# Tuning a minibinder against Immunity protein 10

The target, bacterial Immunity protein 10 (possibly one domain of it): MEIISINTYYKIEDDILTIAFADSDKPNPDNYLILQREVDDLEYYYYEINSQQYSGIGGFKRVEIYSNKLVIYFQEKQKIYQNSIENLIITYKPDKRLNEFIEYIFGESDCEVVVY

The starting 94-residue minibinder: MRVREKIQGNYKARYLDLVEGYLRISIWEDENGDGEFELIAEIVVYIKDGEATYWIKEGDSEEFSEEYTVPLEDLEEVLEKIFEEYAGNHELIL

Predicted complex (target, then binder):
């Protein structure tokens, strides 16, 4: 599955980092990824992809972080994988602070993290 | 932390305000009483300038409804009707 993010959002508010990618600027975009993590919490990232049905805390197999894209590989036990979506590619405009927040959100996580 | 849940009988509501100006609500049902909840509806609410715009997606739908707009003071009544339709009561409203 691929998302070309034309509406990228990130913010820290009340010690919570939120990163959101969307393929439109509509309030209900067709394709989106939301990532959230409390700053300095031991709990892994929250994720949501197109529906709260495809949400969870941690559990990705691997993430690959590029300057202009993020690649997520799912585990077989995840509902999104069971619905025939084995990976997600999000393409976005390079932004140094965004990339720092992406690395932070996956920091010390339960998945393999590779930065290119 | 930004995820709040309430359970009443065989229904669960989840409330998410992850992105500024948006409230995302989901309604889940444990139809068989076995502790396995299935998503039956999602509601996206956008609040701006004293108005609430919302969309509804049923759990097996690929698309949200057309948008609906009400004055912000009417939002609670709208949510009550939605919860009554999907969960048979509005005790899940936070």
């Amino acid at each position: 599955m691929e998302i070309i993010s034309i509406n990228t959002y990130y913010k820290i508010e009340d010690d919570i980092l939120t990163i959101a990618f969307a393929d439109s600027d509509k309030p209900n975009p067709d394709n989106y990824l939301i990532l959230q993590r409390e700053v300095d919490d031991l709990e892994y990232y929250y994720y949501e992809i197109n529906s709260q049905q495809y949400s969870g805390i941690g559990g990705f197999k691997r993430v690959e972080i590029y300057s202009n894209k993020l690649v997520i590989y799912f585990q077989e036990k995840q509902k999104i994988y069971q619905n025939s979506i084995e990976n997600l590619i999000i393409t976005y405009k390079p932004d140094k602070r965004l990339n720092e927040f992406i690395e932070y959100i996956f920091g010390e996580s339960d998945c393999e993290v590779v930065v290119y | 932390m930004r995820v709040r849940e309430k359970i009443q009988g065989n229904y669960k509501a989840r409330y998410l305000d992850l992105v500024e100006g948006y409230l995302r609500i989901s309604i889940w049902e444990d139809e068989n009483g076995d502790g396995e909840f299935e998503l039956i509806a999602e509601i996206v609410v956008y609040i701006k300038d004293g108005e609430a715009t919302y969309w509804i997606k049923e759990g097996d739908s690929e698309e949200f409804s057309e948008e609906y707009t009400v004055p912000l003071e009417d939002l609670e009544e709208v949510l009550e009707k939605i919860f009554e339709e999907y969960a048979g009561n509005h005790e899940l409203i936070l």

The target's site combines strand residues (Tyr9, Ile16, Thr18, Tyr32, Ile34, Gln36, Tyr46, Glu48, Ser55) with loop residues (Pro27, Asn28, Asn50 through Gln53, Tyr81). The binder meets it mostly with side chains from its own strands.

All structures and effects on binding here are a prediction model's estimates, presumably reasonable but never measured. Each trial mutates the best design so far, called the parent. Target residues are labeled as such, and all others are the binder's.

## Trial 1: Arg2→Asn/Glu42→Thr

Computed binding goes down with this pair. Arg2 forms a salt bridge with target Asp14 and rests on target Ile16, while Glu42 hydrogen-bonds to target Ser51 and Gln52. The shorter replacements may not reach these partners, but the variant cannot be placed reliably, and neither mutation can be singled out.

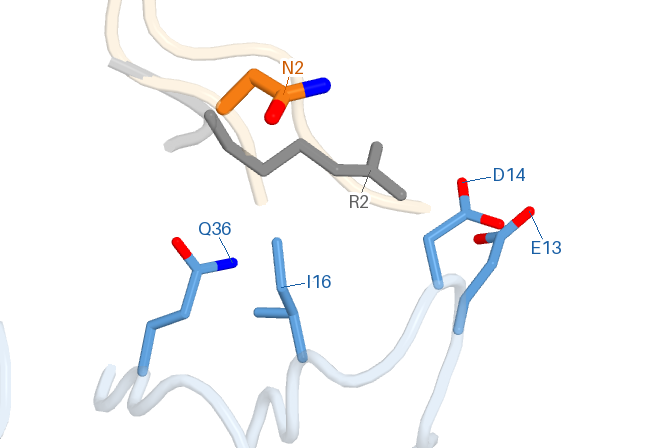
Arg2→Asn near target Asp14 and Ile16, overlaid on the parent's pose, with the old side chain gray, the new one orange and target residues blue. These views use one predicted model apiece and draw its polar contacts as dashes; a bond that most other predictions lack is treated as absent in the text.

## Trial 2: Tyr22→Trp/Lys57→Arg

This variant is less likely to bind, by the model. In the parent, Tyr22 lies against target Pro27 and Lys57 hydrogen-bonds to the backbone of target Asn50. Extra bulk could be the problem, though the new pose is too uncertain to tell.

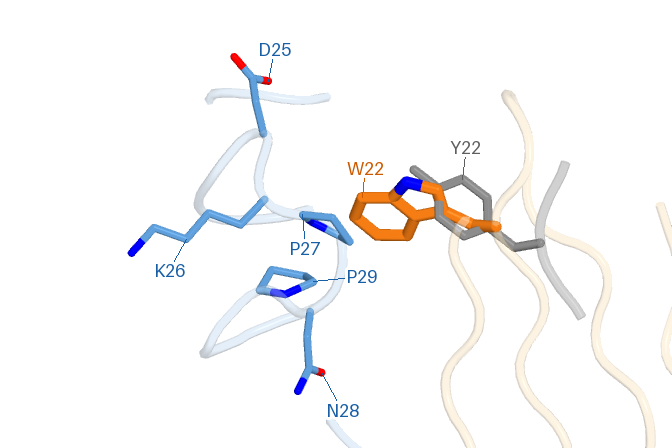
Tyr22→Trp beside target Pro27 and Asn28.

## Trial 3: Val19→Pro

Proline raises computed binding and is carried forward. It keeps valine's contact with target Tyr9 and adds target Thr18. Val3 and Leu16 now meet target Tyr46, and Asp17 gains a backbone hydrogen bond with target Gln36. Glu42 escapes the like charge of target Glu48, although Lys57 loses its bond to target Asn50. Such scattered changes suggest that the whole binder settles differently.

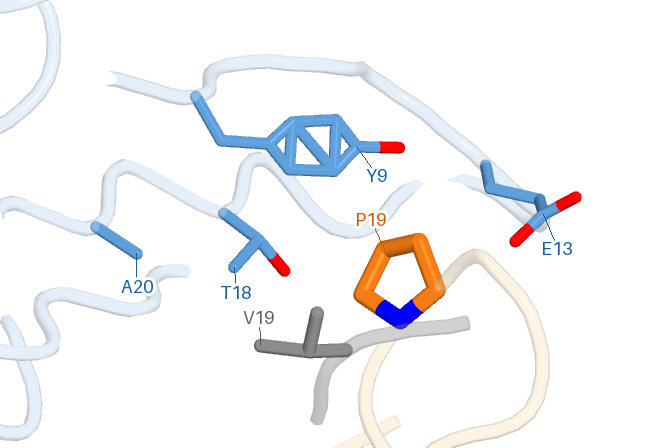
Val19→Pro with target Tyr9 and Thr18.

## Trial 4: Pro19→Ala

With alanine, computed binding falls. It only grazes target Tyr9 and no longer reaches target Thr18, while Leu16, Asp17 and Glu20 lose contacts too. A methyl group is probably too small for this patch.

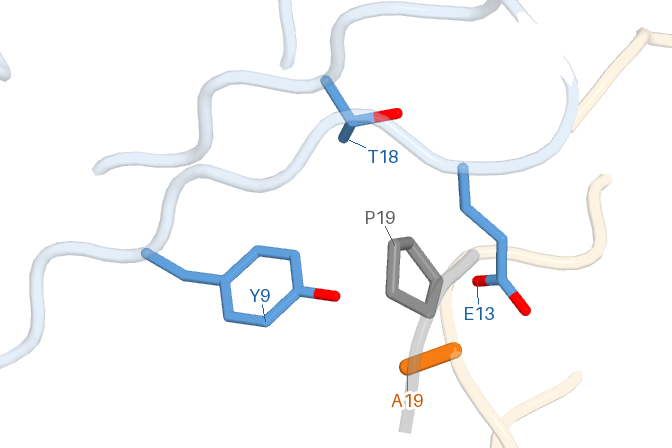
Pro19→Ala next to target Tyr9 and Thr18.

## Trial 5: Met1→Trp/Ser61→Met

The model rates this pair less likely to bind. Met1 only brushes target Ile16, whereas Trp1 lies against target Ile57 and makes a backbone hydrogen bond with target Glu38. Ser61 skims target Tyr81, and Met61 finds no lasting partner. These contacts do not explain the decline.

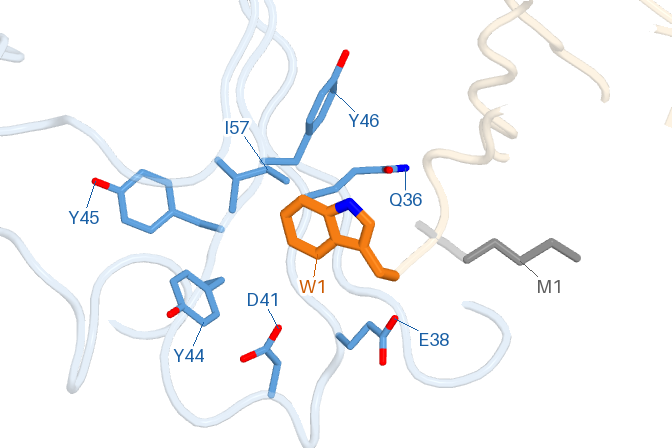
Met1→Trp near target Glu38 and Ile57, with the parent overlaid on the new pose.

## Trial 6: Arg14→Glu

Computed binding drops sharply on reversing this charge. Arg14 hydrogen-bonds to target Ser55 and the backbone of target Gln52, and the variant has no dependable pose. Glutamate is shorter and cannot donate hydrogen bonds as arginine does, which may explain the loss.

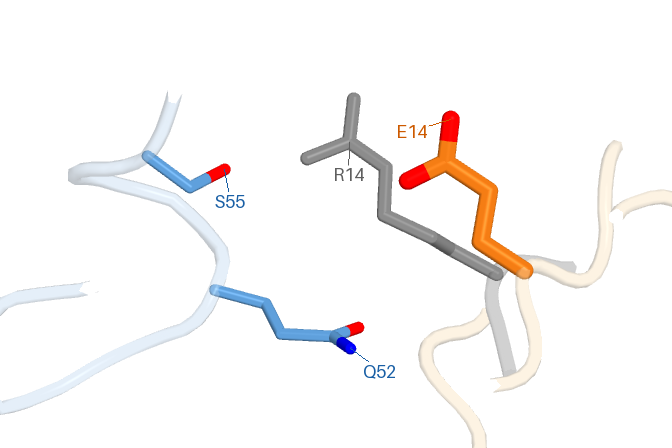
Arg14→Glu with target Gln52 and Ser55.

## Trial 7: Leu18→Lys

Lysine here makes binding less likely, by the model. Leu18 sits against target Ile34, a hydrophobic pairing that a charged group would presumably disturb. No convincing complex emerges for the variant.

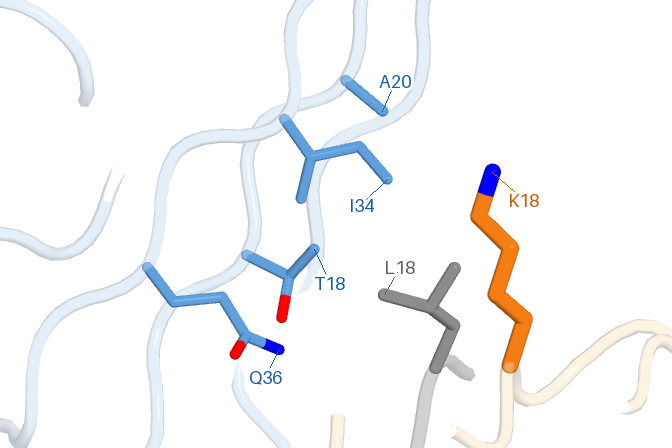
Leu18→Lys near target Ile34 and Gln36.

## Trial 8: Glu20→Leu

Leucine brings a large fall in computed binding. Glu20 touches and hydrogen-bonds to target Tyr9 and forms a salt bridge with target Lys11. The variant's placement is unresolved, but leucine can supply neither polar interaction, a likely cause.

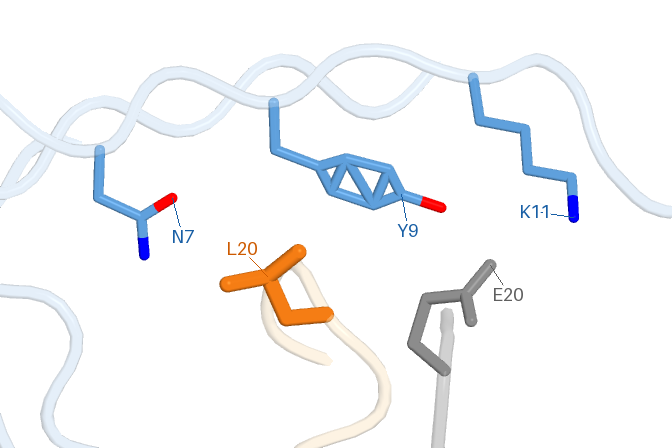
Glu20→Leu near target Tyr9 and Lys11, overlaid on the parent's pose.

## Trial 9: Tyr22→Ile/Lys57→Arg

Computed binding goes up, and both mutations join the parent. Ile22 preserves the contact with target Pro27. Arg57 keeps lysine's hydrogen bond to target Tyr81 and also reaches the backbone of target Asn50, as its broad guanidinium group allows. Arg57 also appeared in the unsuccessful trial 2, so its partner at 22 may matter, but the parents differ and neither mutation is isolated.

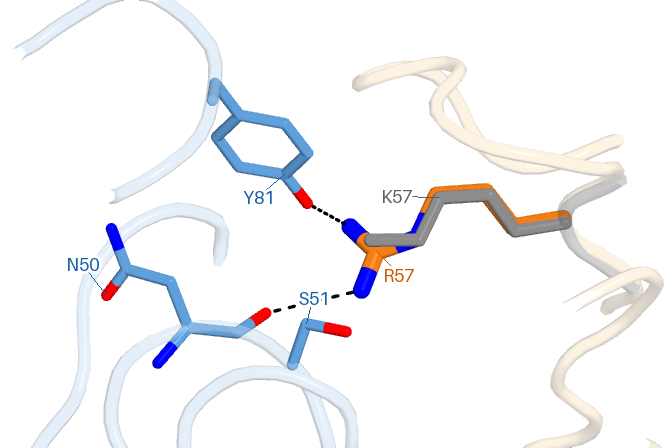
Lys57→Arg with target Asn50 and Tyr81.

## Trial 10: Glu42→Gln

Swapping the acid for an amide lowers computed binding. Both residues touch target Ser51 and hydrogen-bond to it and to the backbone of target Gln52, so the contacts leave the difference unexplained.

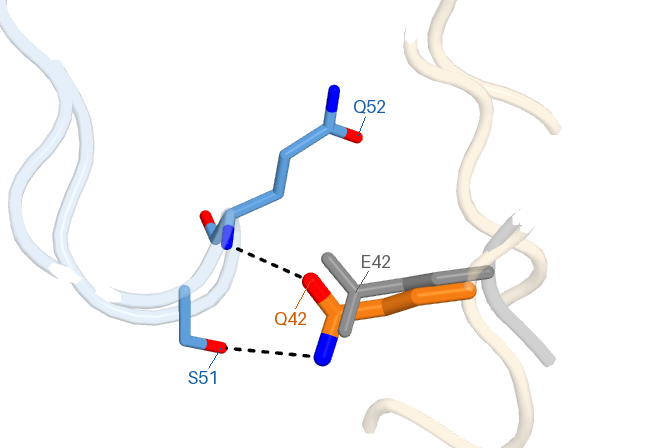
Glu42→Gln beside target Ser51 and Gln52.

## Trial 11: Ser61→Tyr/Phe64→Gln

By the model, this variant is far less likely to bind. Ser61 has only a glancing contact with target Tyr81, while Phe64 leans on target Asn28. Losing that ring or crowding the loop with tyrosine could be responsible, and there is no trustworthy pose to help decide.

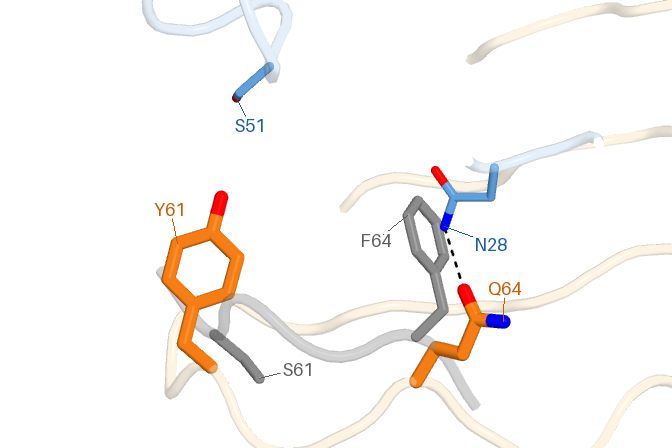
Ser61→Tyr/Phe64→Gln near target Asn28 and Ser51.

## Trial 12: Arg14→Pro

Computed binding declines with proline at 14. Arginine's hydrogen bonds to target Gln52 and Ser55 give way to a faint touch on the former. Gains elsewhere, including a salt bridge from Arg2 to target Asp14, apparently do not compensate. As in trial 6, a long hydrogen-bond donor seems preferred.

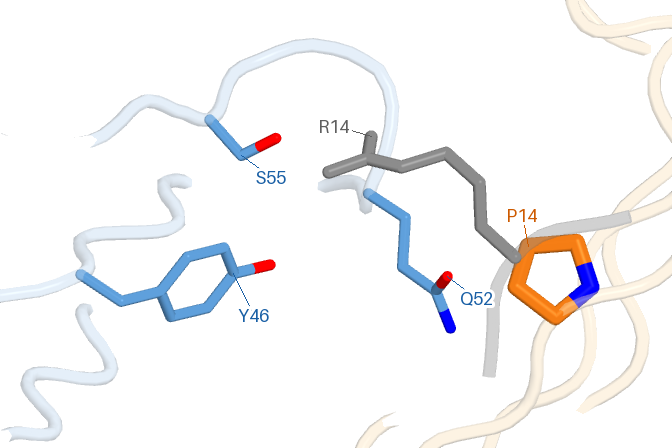
Arg14→Pro with target Tyr46, Gln52 and Ser55.

## Trial 13: Ile22→Trp/Val44→Tyr

The two aromatics send computed binding down. Trp22 still meets target Pro27, and Tyr44 keeps valine's contact with target Asn28 while adding a hydrogen bond to target Tyr32. However, the binder's Arg24, Tyr46 and Trp55 lose packing on this same patch, which suggests crowding.

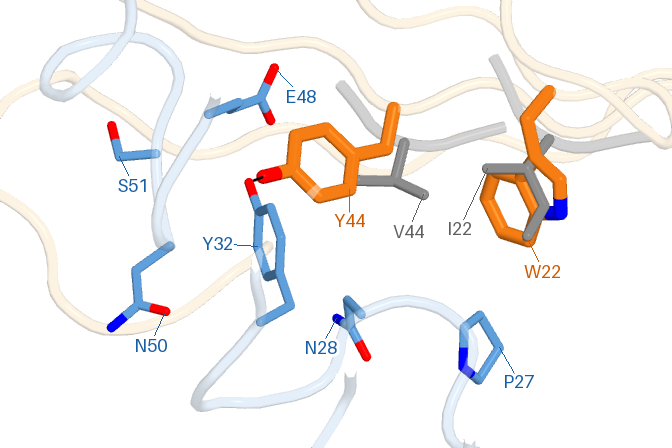
Ile22→Trp/Val44→Tyr around target Pro27, Asn28 and Tyr32.

## Trial 14: Ile22→Gln

Glutamine leaves the design less likely to bind, by the model. Position 22 loses its hold on target Pro27, Arg24 and Trp55 lose some packing, and Glu42 comes close to the like charge of target Glu48.

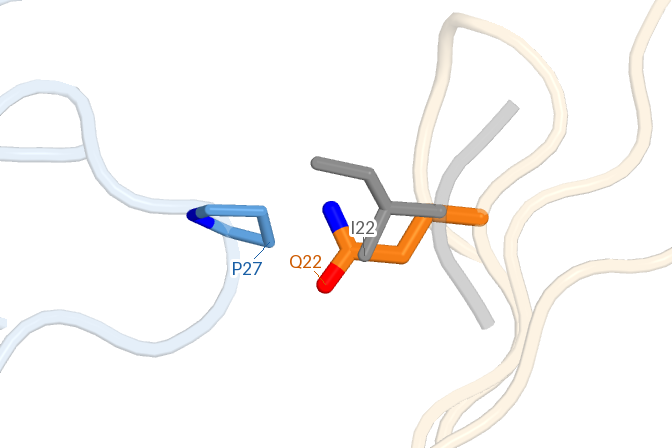
Ile22→Gln beside target Pro27.

## Trial 15: Ile22→Arg

Computed binding is about unchanged with arginine, and the parent keeps Ile22. Like glutamine, arginine gives up target Pro27, but here Arg24 and Trp55 keep their packing. Leaving the neighbors undisturbed may therefore matter more than position 22's own contact.

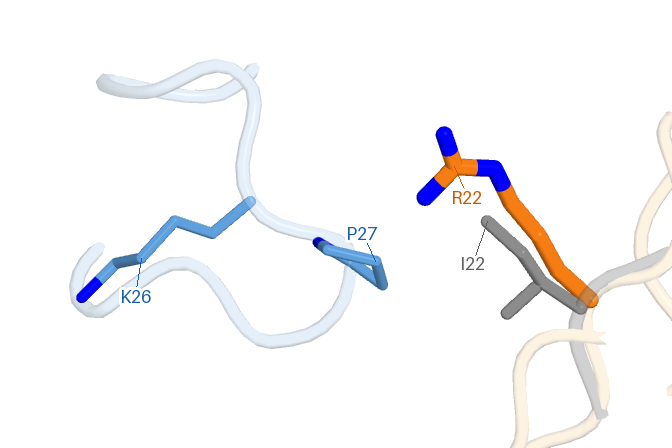
Ile22→Arg near target Lys26 and Pro27.

## Trial 16: Trp55→Phe

The smaller ring cuts computed binding steeply. Phenylalanine still touches target Pro27 and Asn28, though Val44 loses contact with the latter. Tryptophan may cover this loop more fully, but the contacts hardly account for so large an effect.

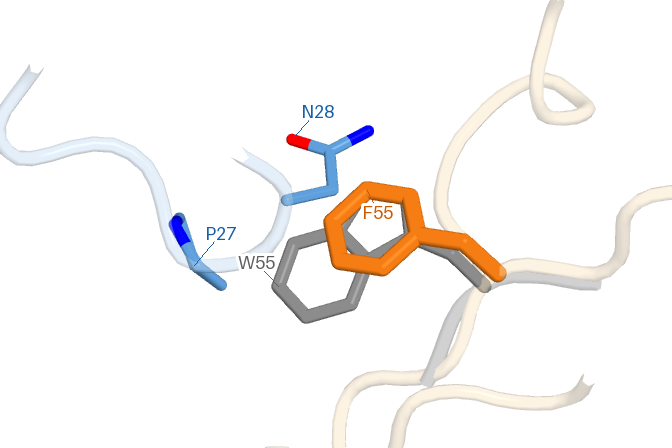
Trp55→Phe with target Pro27 and Asn28.

## Trial 17: Trp28→Arg/Arg57→Tyr

Binding becomes much less likely with this pair, according to the model. It removes both the ring lying on target Gln52 and Gln53 and the arginine bonded to target Asn50 and Tyr81. Either loss could matter, and the variant finds no clear docking position.

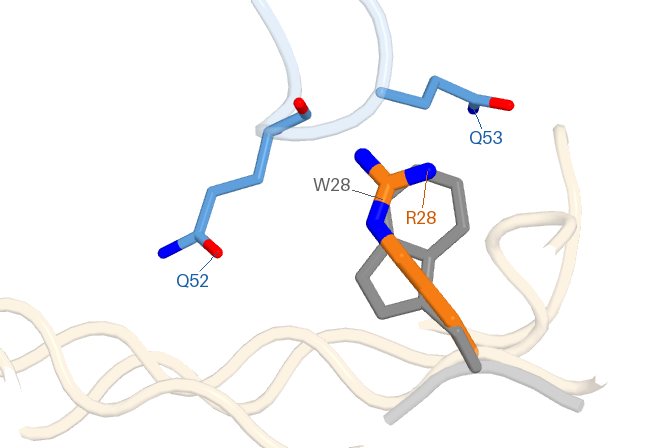
Trp28→Arg near target Gln52 and Gln53, overlaid on the parent's pose.

## Trial 18: Leu39→Met

Methionine lifts computed binding and is kept. Like leucine, it rests on target Gln53. Around target Gln52, Arg14 gains packing and Ser26 a backbone hydrogen bond, although Arg57 loses its hydrogen bonds and Glu42 nears target Glu48. The flexible, unbranched side chain may let the binder fit this loop more closely.

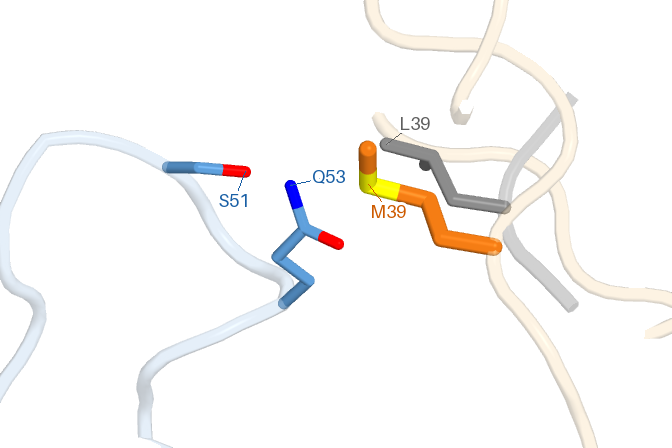
Leu39→Met beside target Ser51 and Gln53.

## Trial 19: Pro19→Val

Returning to valine raises computed binding, and the mutation is retained. Val19 touches target Tyr9 but gives up target Thr18. Leu16 and Glu42 gain packing on target Gln52, and Val44 on target Pro27, while Val3 and Arg14 lose contacts. Since trial 3 favored the opposite swap, the preference here seems to depend on the rest of the binder.

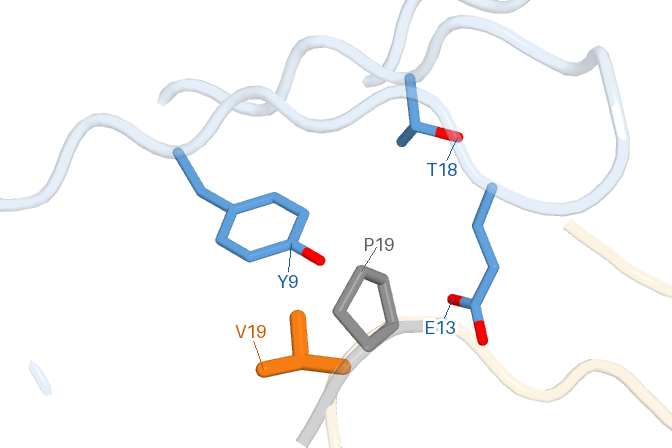
Pro19→Val with target Tyr9 and Thr18.

## The resulting design: Tyr22→Ile/Leu39→Met/Lys57→Arg

The best design overall comes from trial 19: MRVREKIQGNYKARYLDLVEGILRISIWEDENGDGEFEMIAEIVVYIKDGEATYWIREGDSEEFSEEYTVPLEDLEEVLEKIFEEYAGNHELIL

By the model, it is far more likely to bind than the start, and its interface is predicted with confidence. In this complex, Arg57 again hydrogen-bonds to target Asn50 and Tyr81.

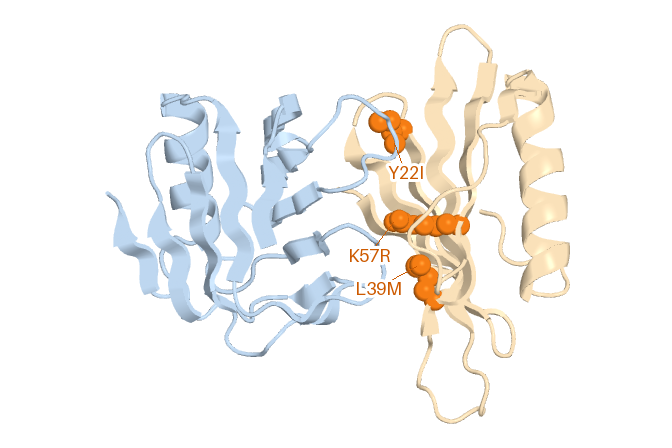
The final complex, with the target pale blue, the binder pale orange and the side chains that differ from the start as orange spheres.

## What this target wants

The predictions favor surrounding the target's Asn50–Gln53 loop with both packing and hydrogen bonds. Leu16, Trp28 and Met39 supply the nonpolar surface, and Ser26, Glu42 and Arg57 the polar partners. Glutamate is preferred to glutamine at 42 despite the nearby target Glu48, which pairs with Arg24.

At target Pro27 and Asn28, the model favors a large aromatic at 55, accompanied by the binder's Ile22, Val44, Tyr46 and Phe64. Position 22 also tolerates arginine. On the target's strands, it favors hydrophobic Leu18 against target Ile34, and valine or proline at 19 against target Tyr9. Arg14 and Glu20 are worth keeping too: neither features among the final design's main contacts, but every replacement tried lowers computed binding.

The predictions argue against an acid at 14, lysine at 18, leucine at 20, shrinking 19 to alanine or 55 to phenylalanine, and placing bulky aromatics at 22 and 44 together.